# Editing an antibody Fv against the HicA toxin

The target was HicA, the toxin of a bacterial toxin-antitoxin system.

Target sequence: MSARKHRHTLETIFAHPVSTNLDWKAVEHLVEYLGFEIEITKNNHAKIKAEDGSEVVVILPHHGSAIQSKDEVMKLRHFLEAQGIAPDSFEK

Starting Fv, numbered sequentially along each chain: VH: QVQLVQSGAEVKKPGASVKVSCKAFGYTFISYFIHWVRQAPGQGLEWVGWIAPNTGGTNYAQKFQGRVTMTRDTSISTAYMELSRLRSDDTAVYYCARLNVVDFALDIWGQGTMVTVSS VL: DIQMTQSPSSVSASVGDRVTIACRASESTNSDVNWYQQRPGKAPQLLIYATDDLMSGVPSRFSGSGSGTDFTLTINSLQPEDFATYYCQQLHKGRLTFGGGTKLEIK

Folding the sequences together gives this model.
């Protein structure tokens, strides 16, 4: 069940066209499951950090639970790609 | 065919280091984490750590912090695990395996590399 | 970190028997469990992922179940080729934890 939810979240992050309905709680659970650290700042930003010092800052939604900005989704995608989580990893 | 092929068996003395290689075939090397798992004779599986081949980022089990270094060479699709300051209880078969994010499981394993540490 | 406790550590059974292997996580992570089969002298092979999904080519006599902290692997109608050691495994916060293993011996 939870591995299937994580796969779905990855597929949404890498979707074509770029998703405008990416659930933040799902992203939070996914990145924690993969071992990334998350820090929520005062400005409602999420800082996601890899062990190698790489990081990305995502602006969290003010209304609802979904990230609706294509730019924020692409920031997450690029971070994951840089960490070796790429589209080929989804193909069987 | 998708496979991981590891370097051959090693015999080492206490205090030495060993470096085991793991070459990937038949898939896009940088797209999958490589995990290292060891198994002492007659014992269970023990996770050592992983490397993200795209970035070289690593995560080590606490037990191995300070003694293990994982690296890779993307030009030859090869991951490496180096264990230093060897002791007799490091005697084990060392496996590399790839993590498949579709399944979140180790779907392809190398054949294993026996490392024997004896005085 | 999560600890995985398998029971029993070994079991002897006859061809045709039903065998159940238990795996208990030290805390609930709301995470799935994977199962690996290791035949003597061989590398482990992924048998079941996501708690209950069989890898391609795995016979339907194998099944997995569980949630929370308690997971099981069941072999219905045990066959001679099922002689092996079985390991459960969980991924949590990017780290893997294996159970201690269950050695299945065929009478």
């Amino acid at each position: 069940m939870s591995a299937r939810k994580h796969r779905h979240t990855l597929e949404t992050i890498f979707a074509h066209p770029v998703s405008t309905n990416l659930d933040w709680k799902a992203v939070e659970h996914l990145v924690e499951y993969l071992g990334f650290e998350i820090e929520i700042t005062k400005n409602n930003h999420a800082k996601i950090k890899a062990e190698d010092g790489s990081e990305v800052v995502v602006i969290l939604p003010h209304h609802g639970s979904a990230i609706q900005s294509k730019d924020e989704v692409m920031k997450l995608r690029h971070f994951l790609e840089a960490q070796g989580i790429a589209p080929d990893s989804f193909e069987k | 065919q998708v496979q991981l092929v590891q370097s051959g068996a090693e015999v080492k003395k206490p205090g030495a280091s060993v470096k085991v290689s793991c070459k990937a075939f038949g898939y896009t090397f940088i797209s999958y984490f490589i995990h290292w798992v060891r198994q002492a004779p007659g014992q269970g599986l023990e996770w050592v750590g992983w490397i993200a081949p795209n970035t070289g980022g690593t995560n080590y089990a606490q037990k191995f912090q300070g003694r293990v270094t994982m690296t890779r060479d993307t030009s030859i699709s090869t991951a490496y695990m180096e264990l230093s300051r060897l002791r007799s209880d490091d005697t084990a078969v060392y496996y590399c395996a790839r993590l498949n994010v579709v399944d979140f499981a180790l779907d392809i394993w190398g054949q294993g590399t026996m490392v024997t540490v004896s005085s | 970190d999560i600890q995985m406790t398998q029971s029993p550590s070994s079991v002897s059974a006859s061809v045709g028997d039903r065998v159940t292997i238990a795996c208990r996580a030290s805390e609930s992570t709301n995470s799935d469990v994977n199962w690996y089969q290791q035949r003597p002298g061989k590398a482990p092979q992924l048998l079941i992922y996501a708690t209950d999904d069989l890898m391609s080519g795995v016979p339907s006599r194998f099944s997995g179940s569980g949630s929370g902290t308690d997971f099981t692997l069941t072999i219905n109608s045990l066959q001679p080729e099922d002689f092996a050691t079985y390991y459960c495994q969980q991924l949590h916060k990017g780290r893997l934890t294996f159970g201690g293993g269950t050695k299945l011996e065929i009478k």

All structures and binding outcomes here were predicted by a model, and none were measured.

## 1. Light S31T/Y49R

Light Ser31, in CDR-L1, grazed HicA's Ser2 and Tyr33, while light Tyr49, in the framework, made no consistent target contact. Together, the edits were predicted to diminish binding. The variant could not be placed reliably on HicA, leaving the cause unclear. The starting Fv remained the reference, the best design so far and the basis for the next.

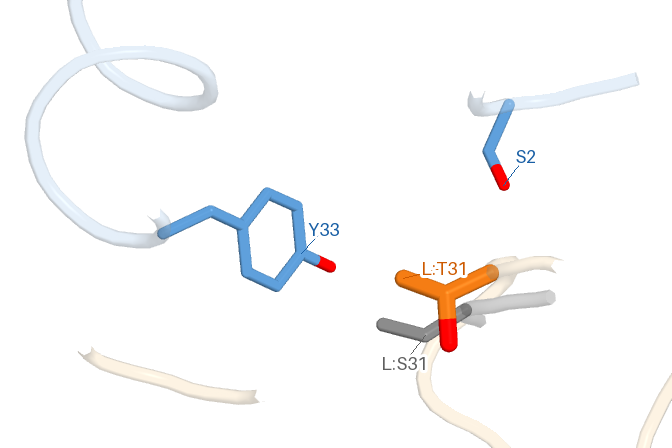
Light S31T beside HicA's Ser2 and Tyr33, with the old side chain gray, the new one orange and target residues blue. Only one of the repeated predictions is pictured each time, with dashes for its possible hydrogen bonds; some don't hold up in repeat predictions, and the text doesn't count them.

## 2. Heavy N54W and light K93L

Heavy Asn54, in CDR-H2, hydrogen-bonded to the backbone of HicA's Glu81 and rested against Gly84. Light Lys93, in CDR-L3, shared a backbone-to-backbone hydrogen bond with target Tyr33. The pair was expected to reduce affinity and was dropped. No dependable pose emerged, though tryptophan may have been a poor substitute for a small hydrogen-bonding amide.

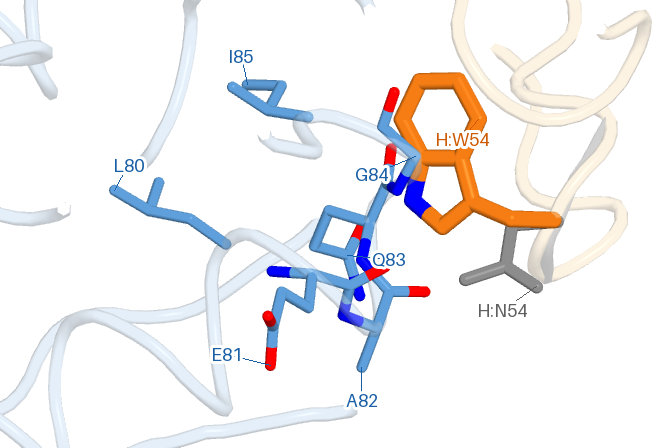
Heavy N54W, laid onto the reference pose, near HicA's Glu81 and Gly84.

## 3. Heavy Y32W and light G94A

Heavy Tyr32, in CDR-H1, hydrogen-bonded to the backbone of target Asp88, and light Gly94 bonded backbone to backbone with target Tyr33. Enlarging both was predicted to diminish binding, so the reference stood. Extra bulk might have disturbed either bond, but the modelled complex was too uncertain to tell.

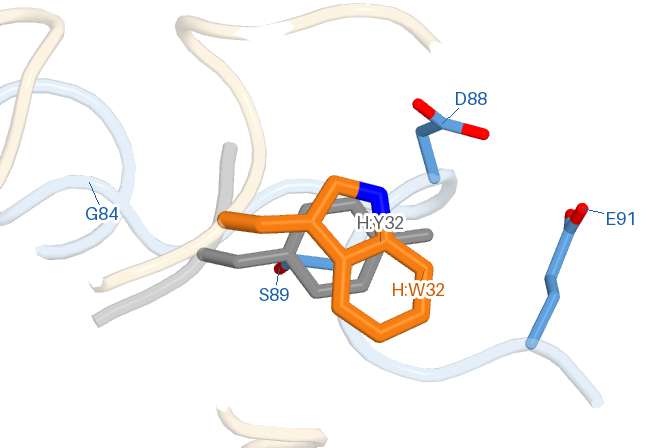
Heavy Y32W with HicA's Gly84, Asp88, Ser89 and Glu91.

## 4. Heavy T58K/F104R

Heavy Thr58 only brushed HicA's Glu51, whereas heavy Phe104, in CDR-H3, nestled among the target's helical Ala3, His6, Arg7, Leu10 and Tyr33. These edits were expected to reduce affinity and were discarded. There was no trustworthy pose, but arginine plausibly suited a largely nonpolar site beside target Arg7 poorly.

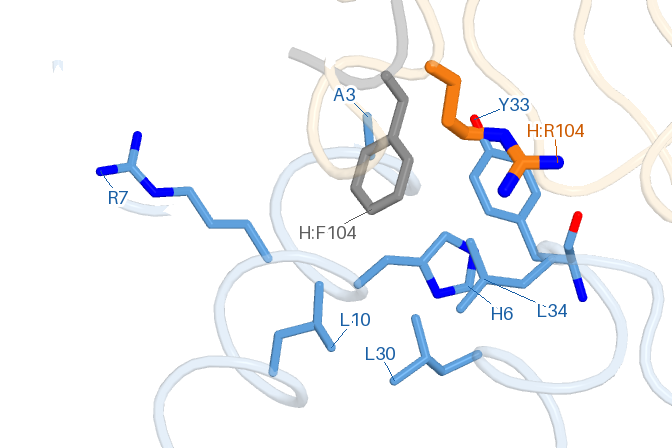
Heavy F104R, laid onto the reference pose, among HicA's His6, Arg7, Leu10 and Tyr33.

## 5. Heavy S31K/V102Q

The backbone of heavy Ser31 hydrogen-bonded to HicA's Ser89, and heavy Val102 lay against target Arg7 and Phe90. This combination was predicted to boost binding and became the reference.

Heavy Gln102 now met target Pro87 and Asp88, while heavy Lys31 only skimmed that loop. Target Asp88 lost its hydrogen bond with heavy Thr28 but gained one through its side chain with heavy Tyr32, and heavy Phe104 reached target Leu30. A longer, polar glutamine may have suited the loop better than valine, although neither edit was tested alone.

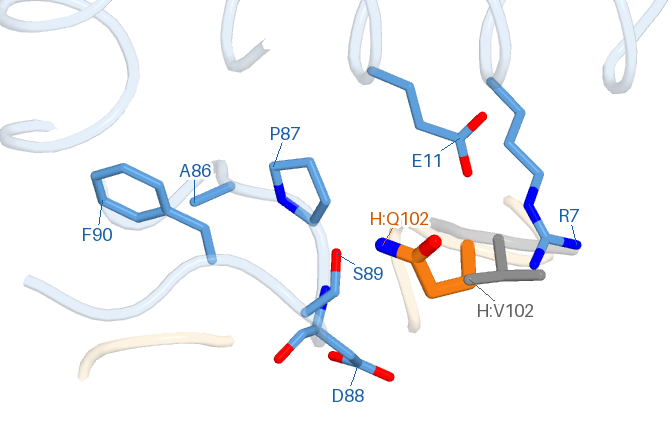
Heavy V102Q with HicA's Arg7, Pro87, Asp88 and Phe90.

## 6. Heavy V101I and light K93A

Heavy Val101, in CDR-H3, touched target Leu10, and light Lys93 held its backbone bond to target Tyr33. The edits were expected to reduce affinity and were not kept. Heavy Ile101 added contact with HicA's Ile85 and light Ala93 preserved the bond, but heavy Phe104 lost target Leu30. A shift in CDR-H3 packing or the missing lysine side chain could have been responsible.

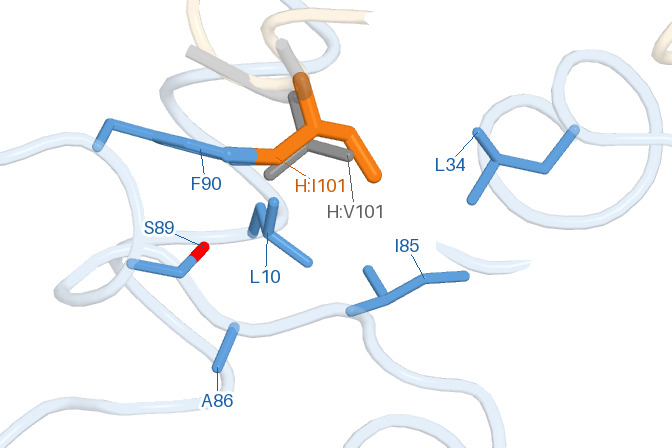
Heavy V101I near HicA's Leu10, Leu34 and Ile85.

## 7. Heavy G57Y/F104I

Heavy Gly57, in CDR-H2, had marginal contact with target Asp52, while heavy Phe104 sat against HicA's Ala3, His6, Arg7, Leu30, Tyr33 and Leu34. The changes were predicted to diminish binding sharply, and the reference held. With no reliable pose, losing the aromatic ring and crowding the glycine site both remained possible explanations.

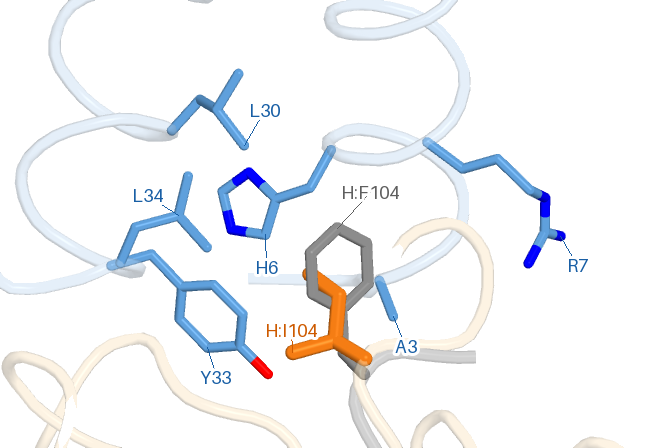
Heavy F104I among HicA's Ala3, His6, Arg7, Leu30, Tyr33 and Leu34.

## 8. Heavy A52V and light S31N

Heavy Ala52, in CDR-H2, scarcely reached target Gln83, and light Ser31 grazed target Met1 and Tyr33. Expected to enhance affinity, both edits were carried into a new reference. Heavy Val52 now packed against HicA's Gln83, and light Asn31 against its Tyr33. Slightly larger side chains probably closed small gaps, though their separate contributions were unknown.

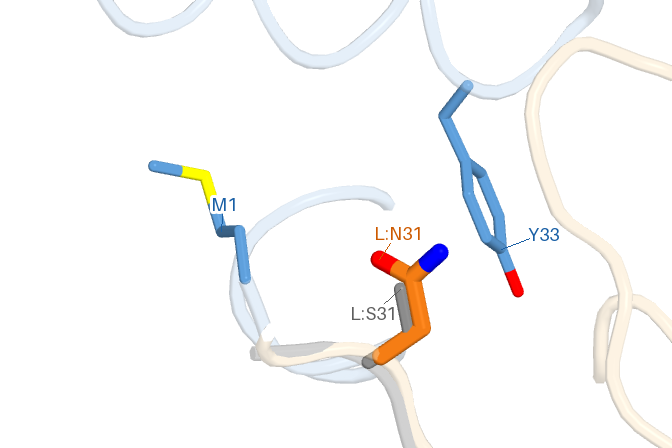
Light S31N beside HicA's Met1 and Tyr33.

## 9. Heavy F104Y

This edit added a hydroxyl to heavy Phe104, the ring lodged against HicA's helices. That alone was predicted to diminish binding greatly, so phenylalanine stayed. Heavy Tyr104 retained most neighbours but lost target Arg7, and light Lys93 lost its backbone bond to target Tyr33. The site seemed to accommodate the polar tip badly, with effects reaching the light chain.

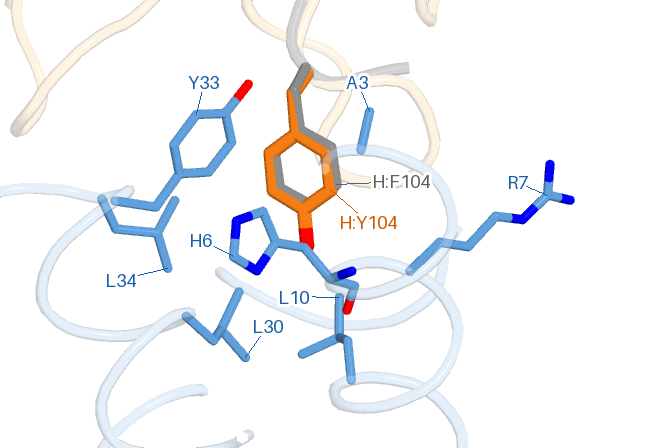
Heavy F104Y among HicA's His6, Arg7, Leu30, Tyr33 and Leu34.

## 10. Light N31Y/K93T

Both light residues engaged target Tyr33, Asn31 by packing and Lys93 through its backbone. Replacing them was expected to reduce affinity substantially, and neither edit was kept. Both contacts survived, but a salt bridge between heavy Asp103 and target Arg7 disappeared. That loss may have contributed, though the local contacts did not explain so large a drop.

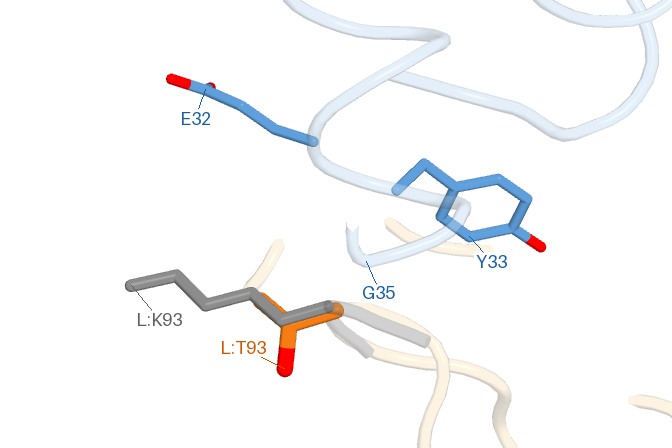
Light K93T beside HicA's Glu32, Tyr33 and Gly35.

## 11. Heavy N54Y and light K93T

In the reference, heavy Asn54 hydrogen-bonded to the backbone of target Ala82, and light Lys93 to that of target Tyr33. The prediction was for strongly diminished binding, leaving the reference unchanged. Heavy Tyr54 rested on HicA's Ala82 without bonding, light Thr93 only skimmed the target, and heavy Val52 lost target Gln83. Giving up hydrogen bonds on both chains was a likely cause.

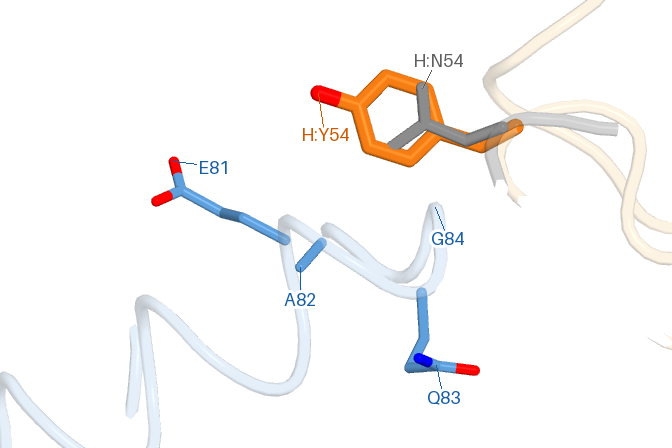
Heavy N54Y with HicA's Glu81, Ala82, Gln83 and Gly84.

## 12. Light N30D/N31D

Light Asn30 bonded backbone to backbone with target Met1, and light Asn31 leaned on target Tyr33. Predicted binding was essentially unchanged, so the reference stayed. The aspartates preserved both contacts, which suggested that shape mattered more than charge here.

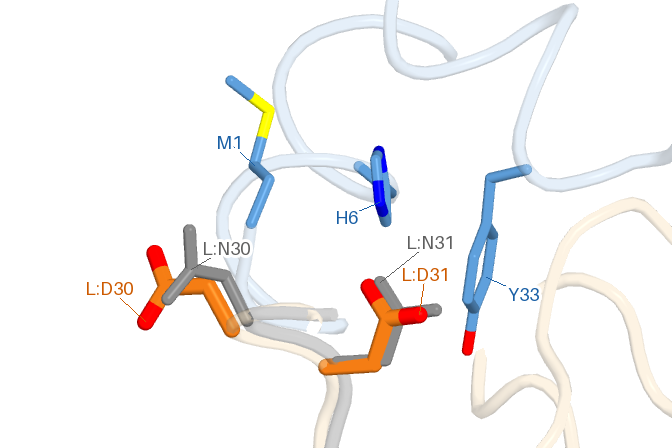
Light N30D/N31D near HicA's Met1, His6 and Tyr33.

## 13. Heavy T58N

Heavy Thr58 sat at the interface's edge, just brushing target Glu51. The edit was expected to leave affinity about level and was not adopted. Asparagine made equally faint contact, probably too little to matter.

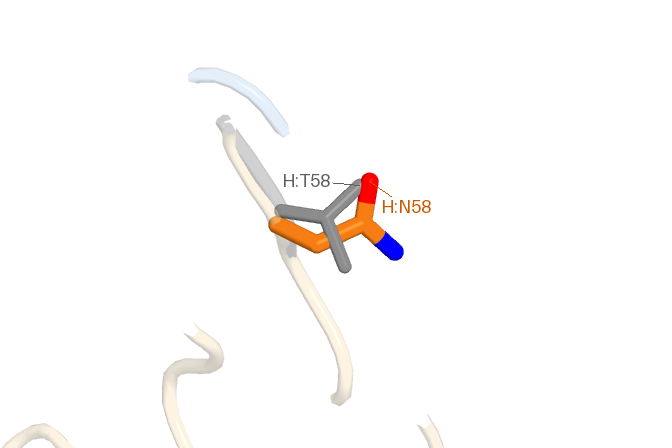
Heavy T58N, with no target residue close enough to be drawn.

## 14. Heavy T58S and light L91W

Heavy Thr58 hardly met target Glu51, while light Leu91, in CDR-L3, packed against target Tyr33. This pair was predicted to diminish binding markedly and was set aside. Heavy Ser58 stayed peripheral. Light Trp91 gained a hydrogen bond to the backbone of HicA's Tyr33 and contact with its Leu34, but heavy Phe104 lost target Arg7 and Leu30. The bulky indole may have made its contacts at the phenylalanine's expense.

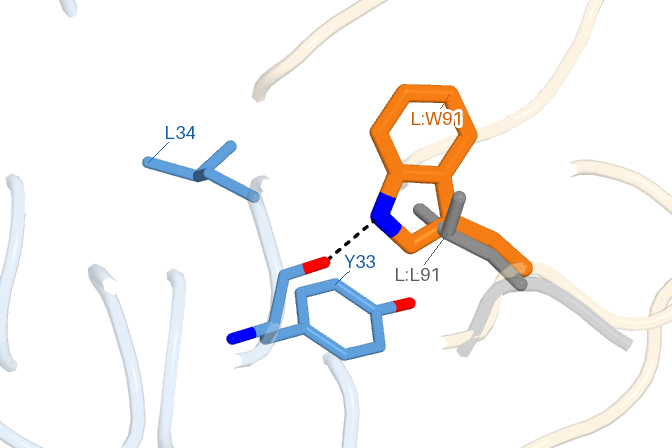
Light L91W beside HicA's Tyr33 and Leu34.

## 15. Light N30D

Light Asn30, whose backbone bonded to that of target Met1, was now edited alone. No appreciable change in affinity was expected, and the reference was retained. The backbone of light Asp30 bonded to target Ser2 instead, and light Asp32 rearranged its contacts with HicA's N terminus, apparently an even trade.

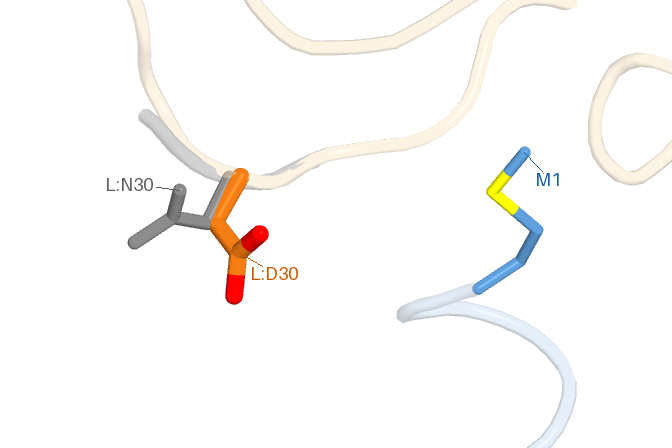
Light N30D beside HicA's Met1.

## 16. Heavy K31H/V52N

Heavy Lys31 lightly touched target Gly84, Phe90 and Glu91, and heavy Val52 lay against target Gln83. The edits were predicted to leave binding much the same and were not carried forward. Heavy His31 hydrogen-bonded to target Asp88 and, through its backbone, Ser89, while heavy Asn52 bonded to target Gln83. However, heavy Phe33 lost target Ile85 and heavy Thr55 lost its bond to target Asp52, so gains and losses may have cancelled.

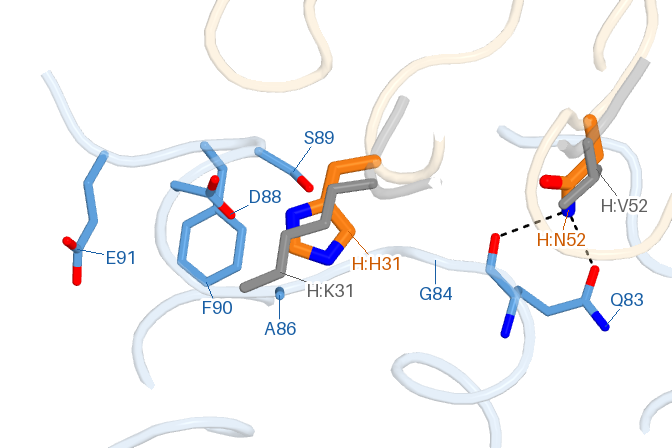
Heavy K31H/V52N with HicA's Gln83, Gly84, Asp88 and Ser89.

## 17. Heavy F33I

Heavy Phe33, in CDR-H1, pressed against target Ile85. Isoleucine was expected to enhance affinity greatly, making this design the reference. Heavy Ile33 itself only grazed HicA, but heavy Asn59 gained packing with target Glu51, and heavy Val101 with target Ala86. Removing the ring may have let neighbouring loops settle closer. The salt bridge from heavy Asp103 to target Arg7 was lost here too, so its loss alone was unlikely to explain design 10.

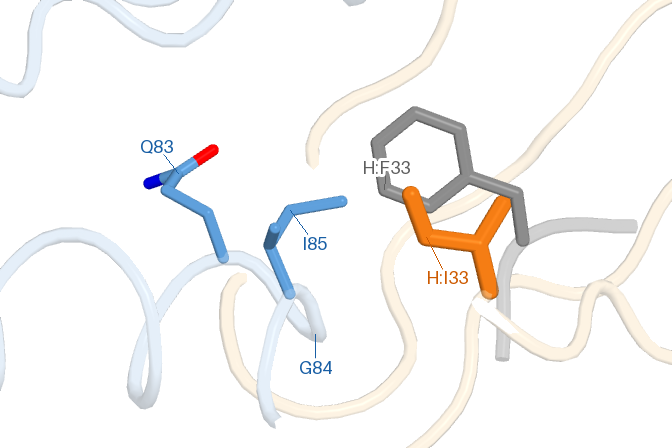
Heavy F33I beside HicA's Gln83, Gly84 and Ile85.

## What HicA wants from a binder

Design 17 was the best overall. Its edits, heavy S31K/F33I/A52V/V102Q and light S31N, were predicted to boost binding greatly over the start, with a confidently modelled interface.

Final sequence: VH: QVQLVQSGAEVKKPGASVKVSCKAFGYTFIKYIIHWVRQAPGQGLEWVGWIVPNTGGTNYAQKFQGRVTMTRDTSISTAYMELSRLRSDDTAVYYCARLNVQDFALDIWGQGTMVTVSS VL: DIQMTQSPSSVSASVGDRVTIACRASESTNNDVNWYQQRPGKAPQLLIYATDDLMSGVPSRFSGSGSGTDFTLTINSLQPEDFATYYCQQLHKGRLTFGGGTKLEIK

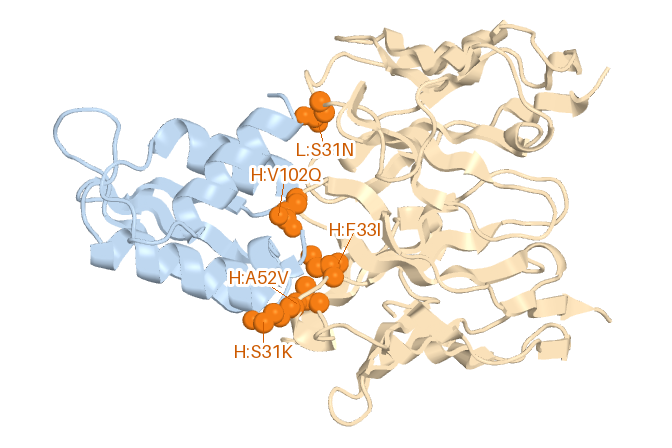
The final complex, with HicA pale blue, the Fv pale orange and side chains that differ from the start as orange spheres.

The predictions favored phenylalanine at heavy 104, seated among HicA's Ala3, His6, Arg7, Leu10, Leu30, Tyr33 and Leu34. The light chain surrounded target Tyr33 with Leu91, an asparagine-sized residue at 31, and backbone bonds from Lys93 and Gly94. Light Asn30 and Asp32 held the target's N terminus, and acidic side chains met its positive charges: light Asp52 and Asp53 at target Arg4, and heavy Asp103 at target Lys92.

Along HicA's C-terminal stretch, the preferred heavy chain combined compact nonpolar residues (Ile33, Val52 and Val101) with hydrogen-bonding ones (Tyr32, Asn54 and Gln102). Only Ile33 had its benefit isolated. Heavy Trp50, Thr55 and Asn59 covered target Glu51 and Asp52.

The predictions argued against replacing heavy Phe104, even with tyrosine. Designs that replaced light Lys93, or put larger aromatics at heavy 32, 54 or 57 or light 31 or 91, also fared worse, although those edits always came in pairs. Overall, the models favored side chains that left room for their neighbours over those that simply added contacts of their own.